# Recognition of an acylphosphatase by a helical minibinder

The target is an acylphosphatase from Actinomycetes, a small enzyme of the family that hydrolyses acyl phosphates. Its binding site spans a helix, neighbouring loops and the adjacent strands.

Target sequence: MIRRRVVVSGRVQGVFFRDTCRREAHAAGVTGWVRNLADGTVEAAFEGSPDAVDRMVKWTRKGPPDAVVYDTTVTDEPPEGADTFTVLPTPR

Starting binder, 85 residues: MSLKKALKKLKEKLSKLKKFEKLKEKIFKILDKMEDLLSPETMEKIVEKALEHAKNFDEDDLKEIYMYFKMQVEKRKEELEKERQ

Predicted complex (target, then binder):
């Protein structure tokens, strides 16, 4: 069980990144969350088996069909025991 | 046929919202531009995709719908510019 935090830059908002990410996480058995940030990036946390989390991180480097991903920054974090995958609101 | 149904569904969801008047106005305006620039078949697919992905119709969903529609209009305008050249 591992957890990774990602920040995705590019043309990544307005392309349904969050909902597509949620669908991909559900299919992969990954828990955590995804949200838009005010600076135009998408941020997510993925928790699950190393193999499943790695697939999610690799997916974010491409994103949904209409996305243009410039970069995905990855940080390792301690697992938090998340049991769902949630789309979160943009922080204020 | 399918465009009329998709537009009706989208407009009904927007009309039920008591908030976000500026965003709703932007969405209605961009829909008018889409009708001017896109075929009914293309516009139907675009509207259906927005309805598929926008679950809650909160502020973030409305912003995403608007940005998505705007991108489609901009893409079409670029195509028309190339046809002139």

On the target, a loop carrying Q13, G14, V15 and F16 leads into a helix bearing R18, D19, R22 and R23, with R11 and D66 to one side. The binder faces them with helices 3 and 4 and the loop between. Every structure and effect on binding described here comes from computation, not experiment. Each candidate is built on the template, the best design up to that point, and compared with it. Mutations are always in the binder.

## Helix 4 beside R11

M71→I likely makes the binder much tighter than the starting template, and it is carried forward. In helix 4, M71 rests against the target's R11 and D66, whereas I71 keeps only R11. The binder's D60 also loses its hydrogen bonds to target T90. These losses do not explain the gain, though a shorter, less flexible side chain may settle more easily against R11.

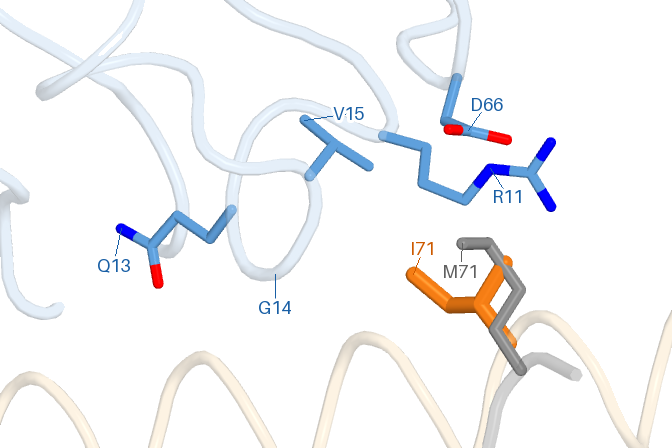
M71→I near target R11, G14 and D66, with the old side chain in gray, the new in orange and target residues in blue. Each close-up shows one of several predicted models, with close polar atoms joined by dashes; the text goes by what most predictions agree on, which may be fewer bonds.

## The face along R18, D19 and R23

With H53→W, predicted binding suffers greatly. H53, in helix 3, lies against target F16 and hydrogen-bonds to D19, while the mutant cannot be placed reliably on the target. The larger indole may be unable to fit the space and reach D19 as histidine does.

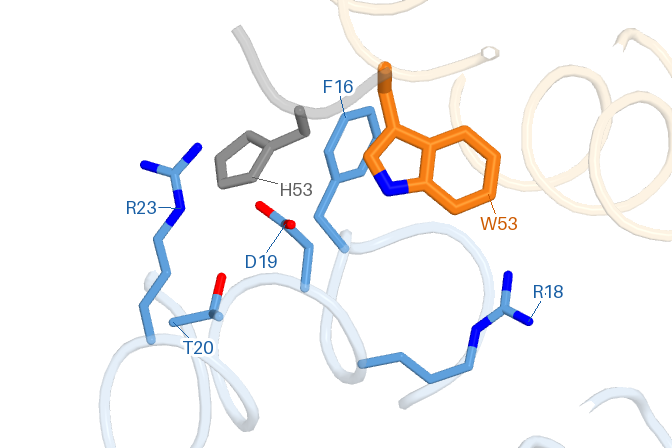
H53→W beside target F16, D19 and R23.

Carrying K55→Y and D60→W, the next candidate is expected to bind far more loosely. Loop residue K55 sits near the similarly charged target R23, and D60, in helix 4, forms a salt bridge with target R18. No dependable binding mode remains. Losing the bridge may outweigh any relief of repulsion, but this pair does not separate the effects.

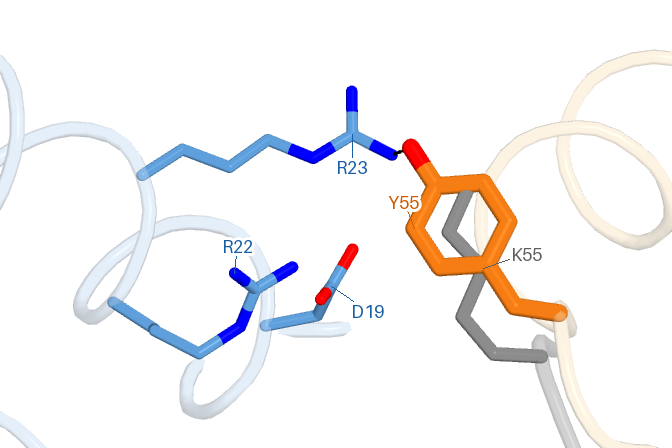
K55→Y near target D19, R22 and R23.

E64→T likely makes the binder looser than the template. From helix 4, E64 touches target G14 and F16, hydrogen-bonds to their backbone and pairs with R18. T64 still touches F16 and hydrogen-bonds to R18, and binder H53 gains packing against D19, but the backbone bonds and salt bridge vanish. Threonine probably lacks the reach and charge to engage loop and arginine together.

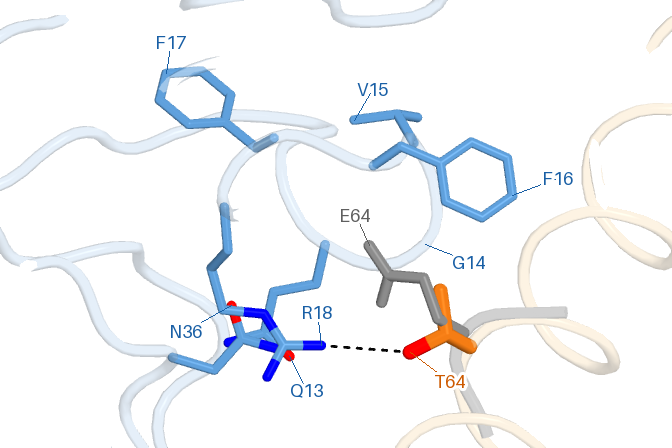
E64→T among target G14, V15, F16 and R18.

For E52→D, H53→F and D60→P together, predicted binding falls sharply, and the model finds no trustworthy complex. E52, in helix 3, holds target R23 through packing, a backbone hydrogen bond and a salt bridge. Aspartate shortens its reach, phenylalanine cannot replace the hydrogen bond from H53 to target D19, and proline removes the charge facing R18. Any of these could contribute.

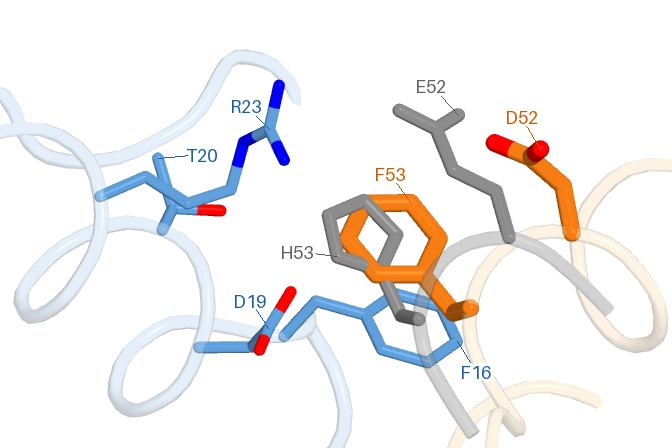
H53→F and E52→D opposite target F16, D19 and R23.

The candidate with E52→N, E64→I and Y68→K is modelled as binding much more loosely, with no clear position on the target. It gives up the acids that pair with target R23 and R18, along with the helix 4 ring that lies against F16 and D66. Removing both salt bridges while adding a lysine plausibly suits this arginine-rich surface poorly.

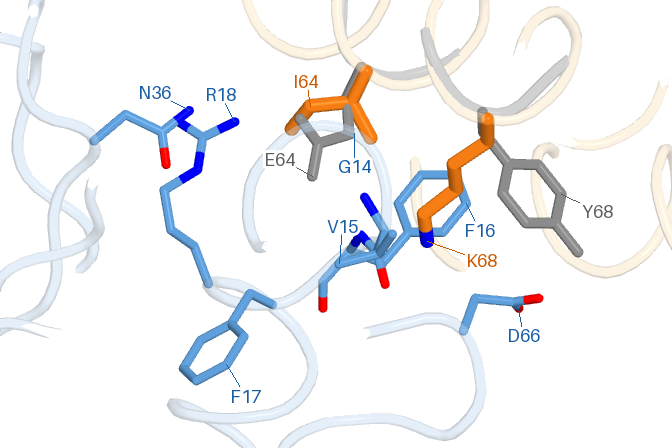
E64→I and Y68→K laid onto the earlier design's pose, near target G14, F16, R18 and D66.

K55→H, D60→E and E64→A likely make the binder far looser, and its placement becomes uncertain. Histidine reduces the positive charge near target R23, and E60 remains acidic but is longer. Alanine cannot reproduce the bonds from E64 to the target's backbone and R18. That loss would fit the threonine result, although the mutations are not separated here.

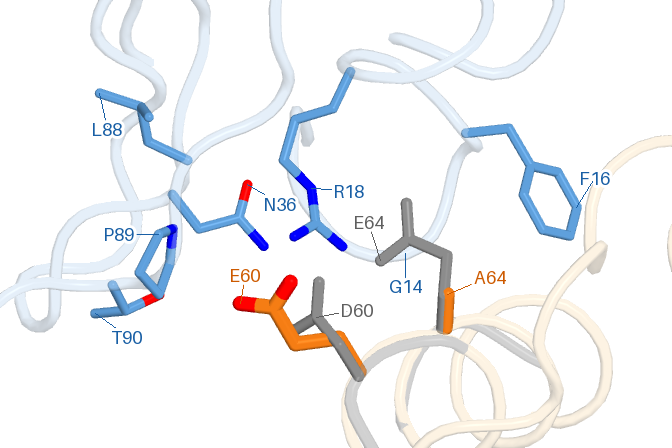
E64→A and D60→E laid onto the earlier design's pose, near target G14, F16 and R18.

## The binder's helices and target F16

With K13→F and M43→F, predicted binding is essentially unaffected, and the template stays as it is. Neither position, in helices 1 and 3 respectively, touches the target consistently before or after mutation. The new rings apparently find nothing on the target to cover.

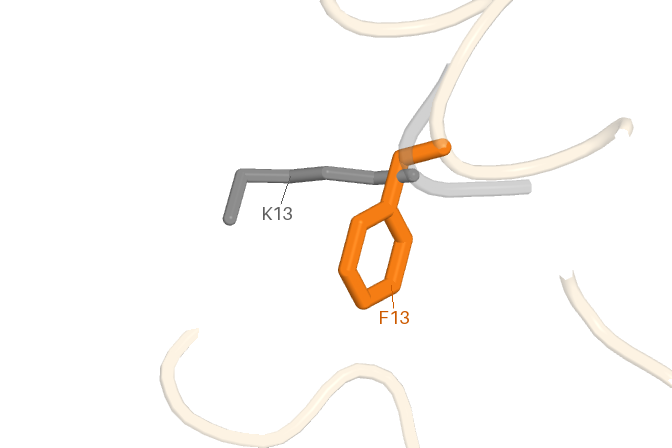
K13→F, with no target residue near enough to be drawn.

A50→W gives a candidate expected to bind far more loosely. A50, in helix 3, only grazes target F16, and tryptophan leaves the complex without a reliable arrangement. Light contact need not mean spare room: the small methyl group may be what lets the helix approach F16.

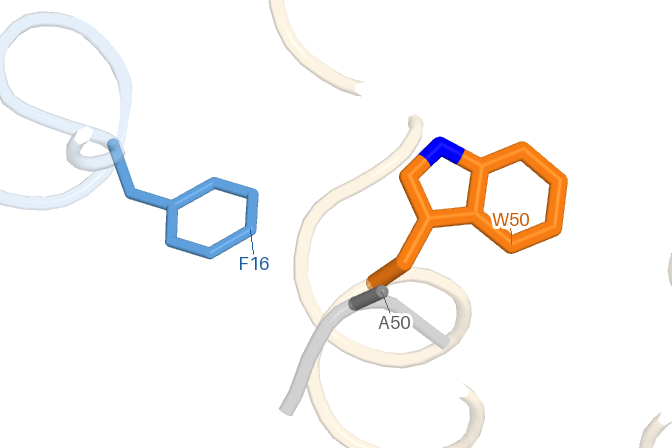
A50→W next to target F16.

M43→F with Y68→F likely makes the binder tighter, and both mutations enter the template. Position 43 still has no lasting contact with the target, and F68 lies against target F16 and D66 just as tyrosine does. The contacts therefore do not explain the gain. Shedding a hydroxyl may suit the nonpolar surface of F16, but neither mutation is tested alone.

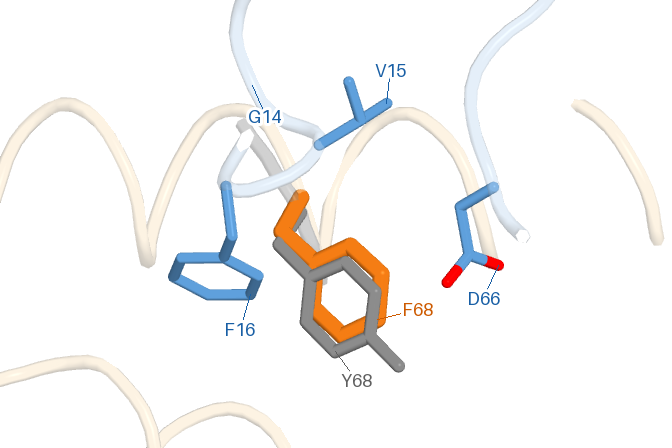
Y68→F beside target G14, F16 and D66.

## The charged borders of the site

As for E52→L and M67→W, predicted binding suffers heavily. L52 keeps the backbone hydrogen bond to target R23 but cannot form the salt bridge. In helix 4, M67 lies along target Q13 and G14, whereas W67 merely brushes G14. Lost charge pairing and poorer fit against the loop could each contribute.

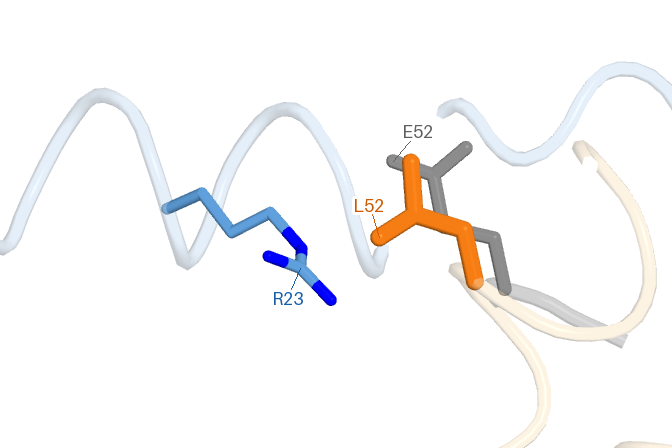
E52→L facing target R23.

With A50→R and K75→E, the binder is expected to hold the target far more loosely, and no convincing complex emerges. K75, in helix 4, sits near the positive target R11, so an acid looks attractive, but it would also lie near D66. Arginine may meanwhile crowd target F16, as suspected for tryptophan at position 50.

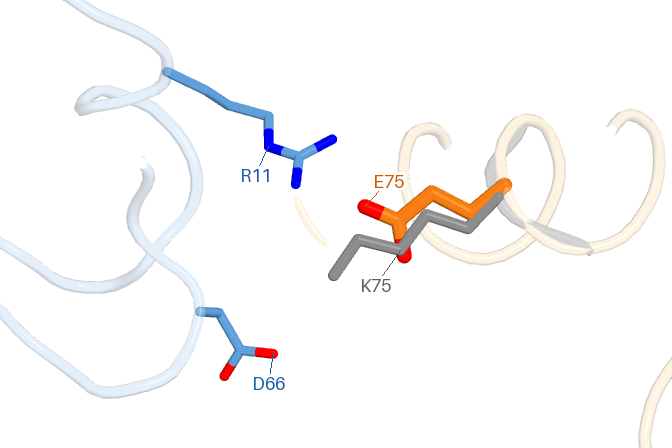
K75→E laid onto the earlier design's pose, near target R11 and D66.

D60→W alone likely makes the binder much looser than the template. The salt bridge to target R18 is no longer possible, and the binder has no well-defined placement. This mutation could thus account for the earlier result alongside K55→Y, whether through lost charge, added bulk or both.

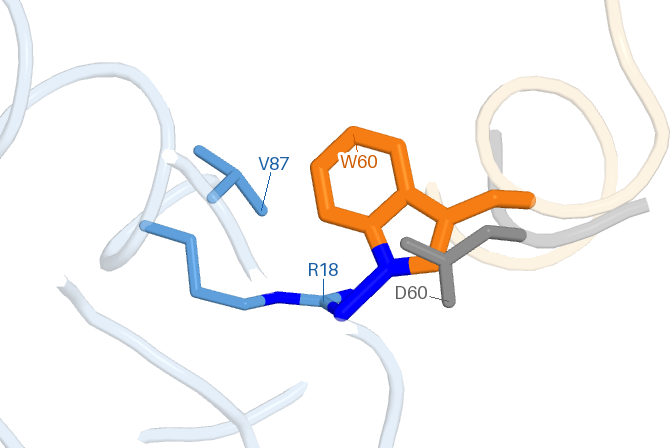
D60→W near target R18 and V87.

For D60→S, Q72→R and K75→E, predicted binding again drops steeply, leaving the pose unresolved. Serine removes the charge facing target R18 without adding bulk. In helix 4, Q72 only skims target D66, and K75 is near R11. Whatever new pairings arginine and glutamate might offer there, they do not sustain this combination.

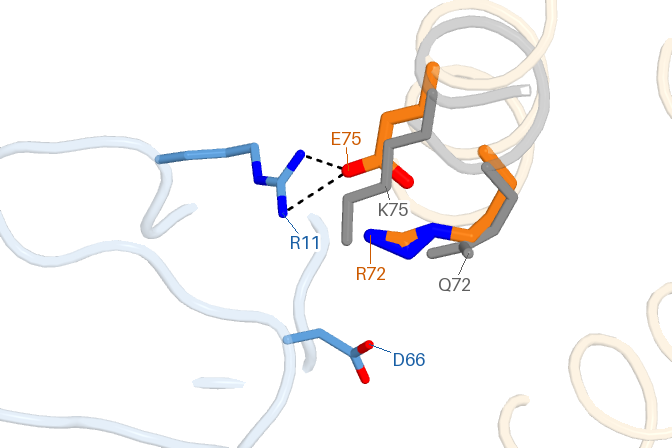
K75→E and Q72→R near target R11 and D66.

The candidate bearing A50→Y and E52→R is modelled as binding far more loosely and cannot be positioned with confidence. Tyrosine puts another large side chain beside target F16, while arginine replaces the acidic partner of target R23 with a positive charge. Crowding and repulsion are both plausible causes.

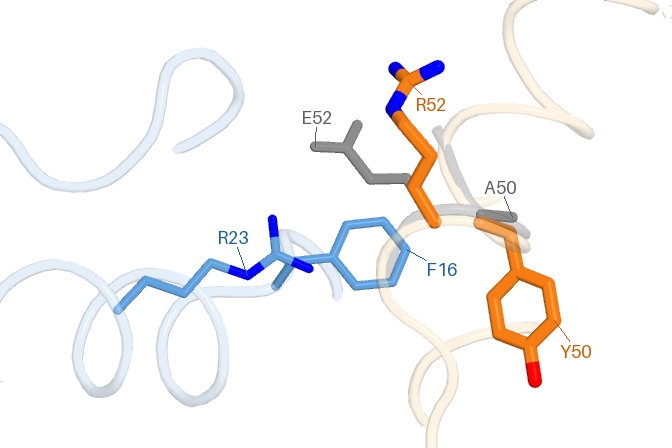
E52→R and A50→Y opposite target R23 and F16.

## The loop and the helices before it

K49→Y, K55→R and D58→N likely make the binder tighter, and all three join the template. In helix 3, Y49 keeps the lysine's contact with target F16 but gives up its salt bridge to D66. K55, which in this template pairs with target D19 and lies near R22 and R23, becomes an arginine resting against D19 and R22, still close to the latter's charge. Loop position 58 has no regular target contact either way.

Binder A50 now meets F16 more fully, and H53 gains packing against D19 and R23. Closer overall fit may outweigh the lost salt bridges, but no single mutation can be credited.

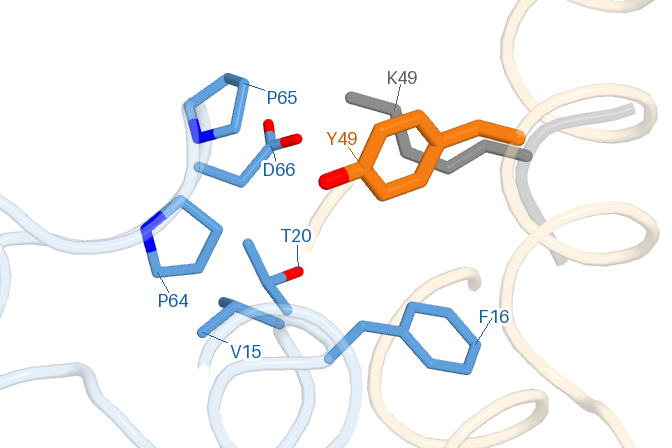
K49→Y near target F16, P64, P65 and D66.

With K33→E, predicted binding is about the same, and the mutation is not kept. This helix 2 position makes no persistent target contact with either charge. Binder R55 loses its packing against target D19, with little apparent consequence.

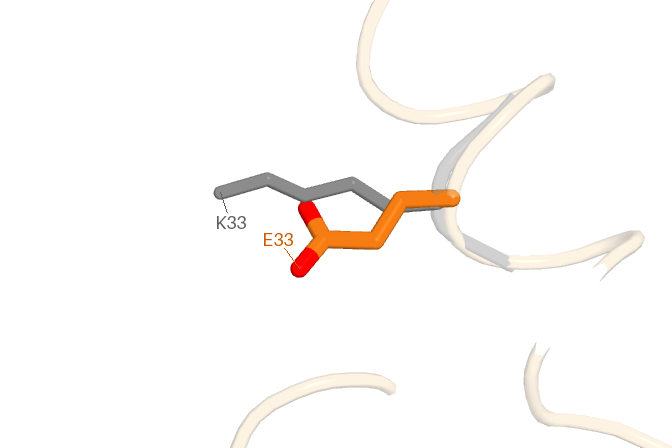
K33→E, with no target residue within drawing distance.

## What the target wants from a binder

The best design overall carries M43→F, K49→Y, K55→R, D58→N, Y68→F and M71→I. Its interface is modelled with confidence, and it is predicted to bind far better than the starting binder.

Final binder: MSLKKALKKLKEKLSKLKKFEKLKEKIFKILDKMEDLLSPETFEKIVEYALEHARNFNEDDLKEIYMFFKIQVEKRKEELEKERQ

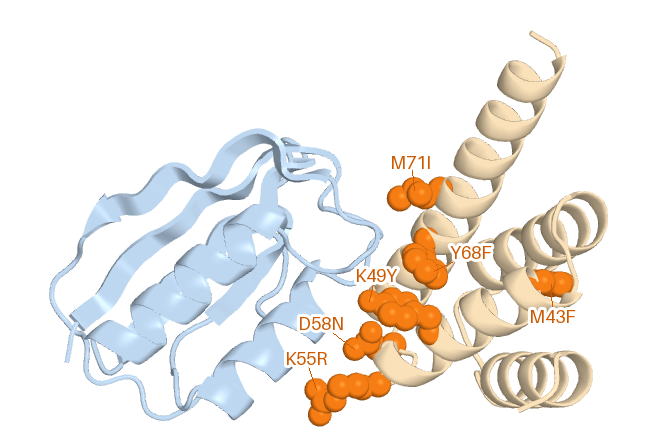
The final complex, with the target in pale blue, the binder in pale orange and side chains that differ from the start as orange spheres.

The predictions favor a close, largely aromatic surround for target F16, supplied by binder Y49, A50, H53 and F68. Position 50 appears to need a small side chain, and histidine at 53 combines packing with a hydrogen bond to target D19.

Around this centre, they favor acids facing the target's arginines: E52 for R23, and D60 and E64 for R18. The long glutamate at 64 also reaches the backbone of target G14, V15 and F16. The evidence is most direct at 60 and 64, since 52 changes only alongside other positions.

At the edges, the predictions favor a compact, branched I71 against target R11 and G14. They accommodate binder R55 against D19 and R22, and binder Q72 and K75 as polar partners of D66. They disfavor tryptophan at 50, 53 or 60, and combinations that remove the interface acids. A nearby like charge is not by itself a reason to mutate: the final design keeps R55 near target R22 and K75 near target R11.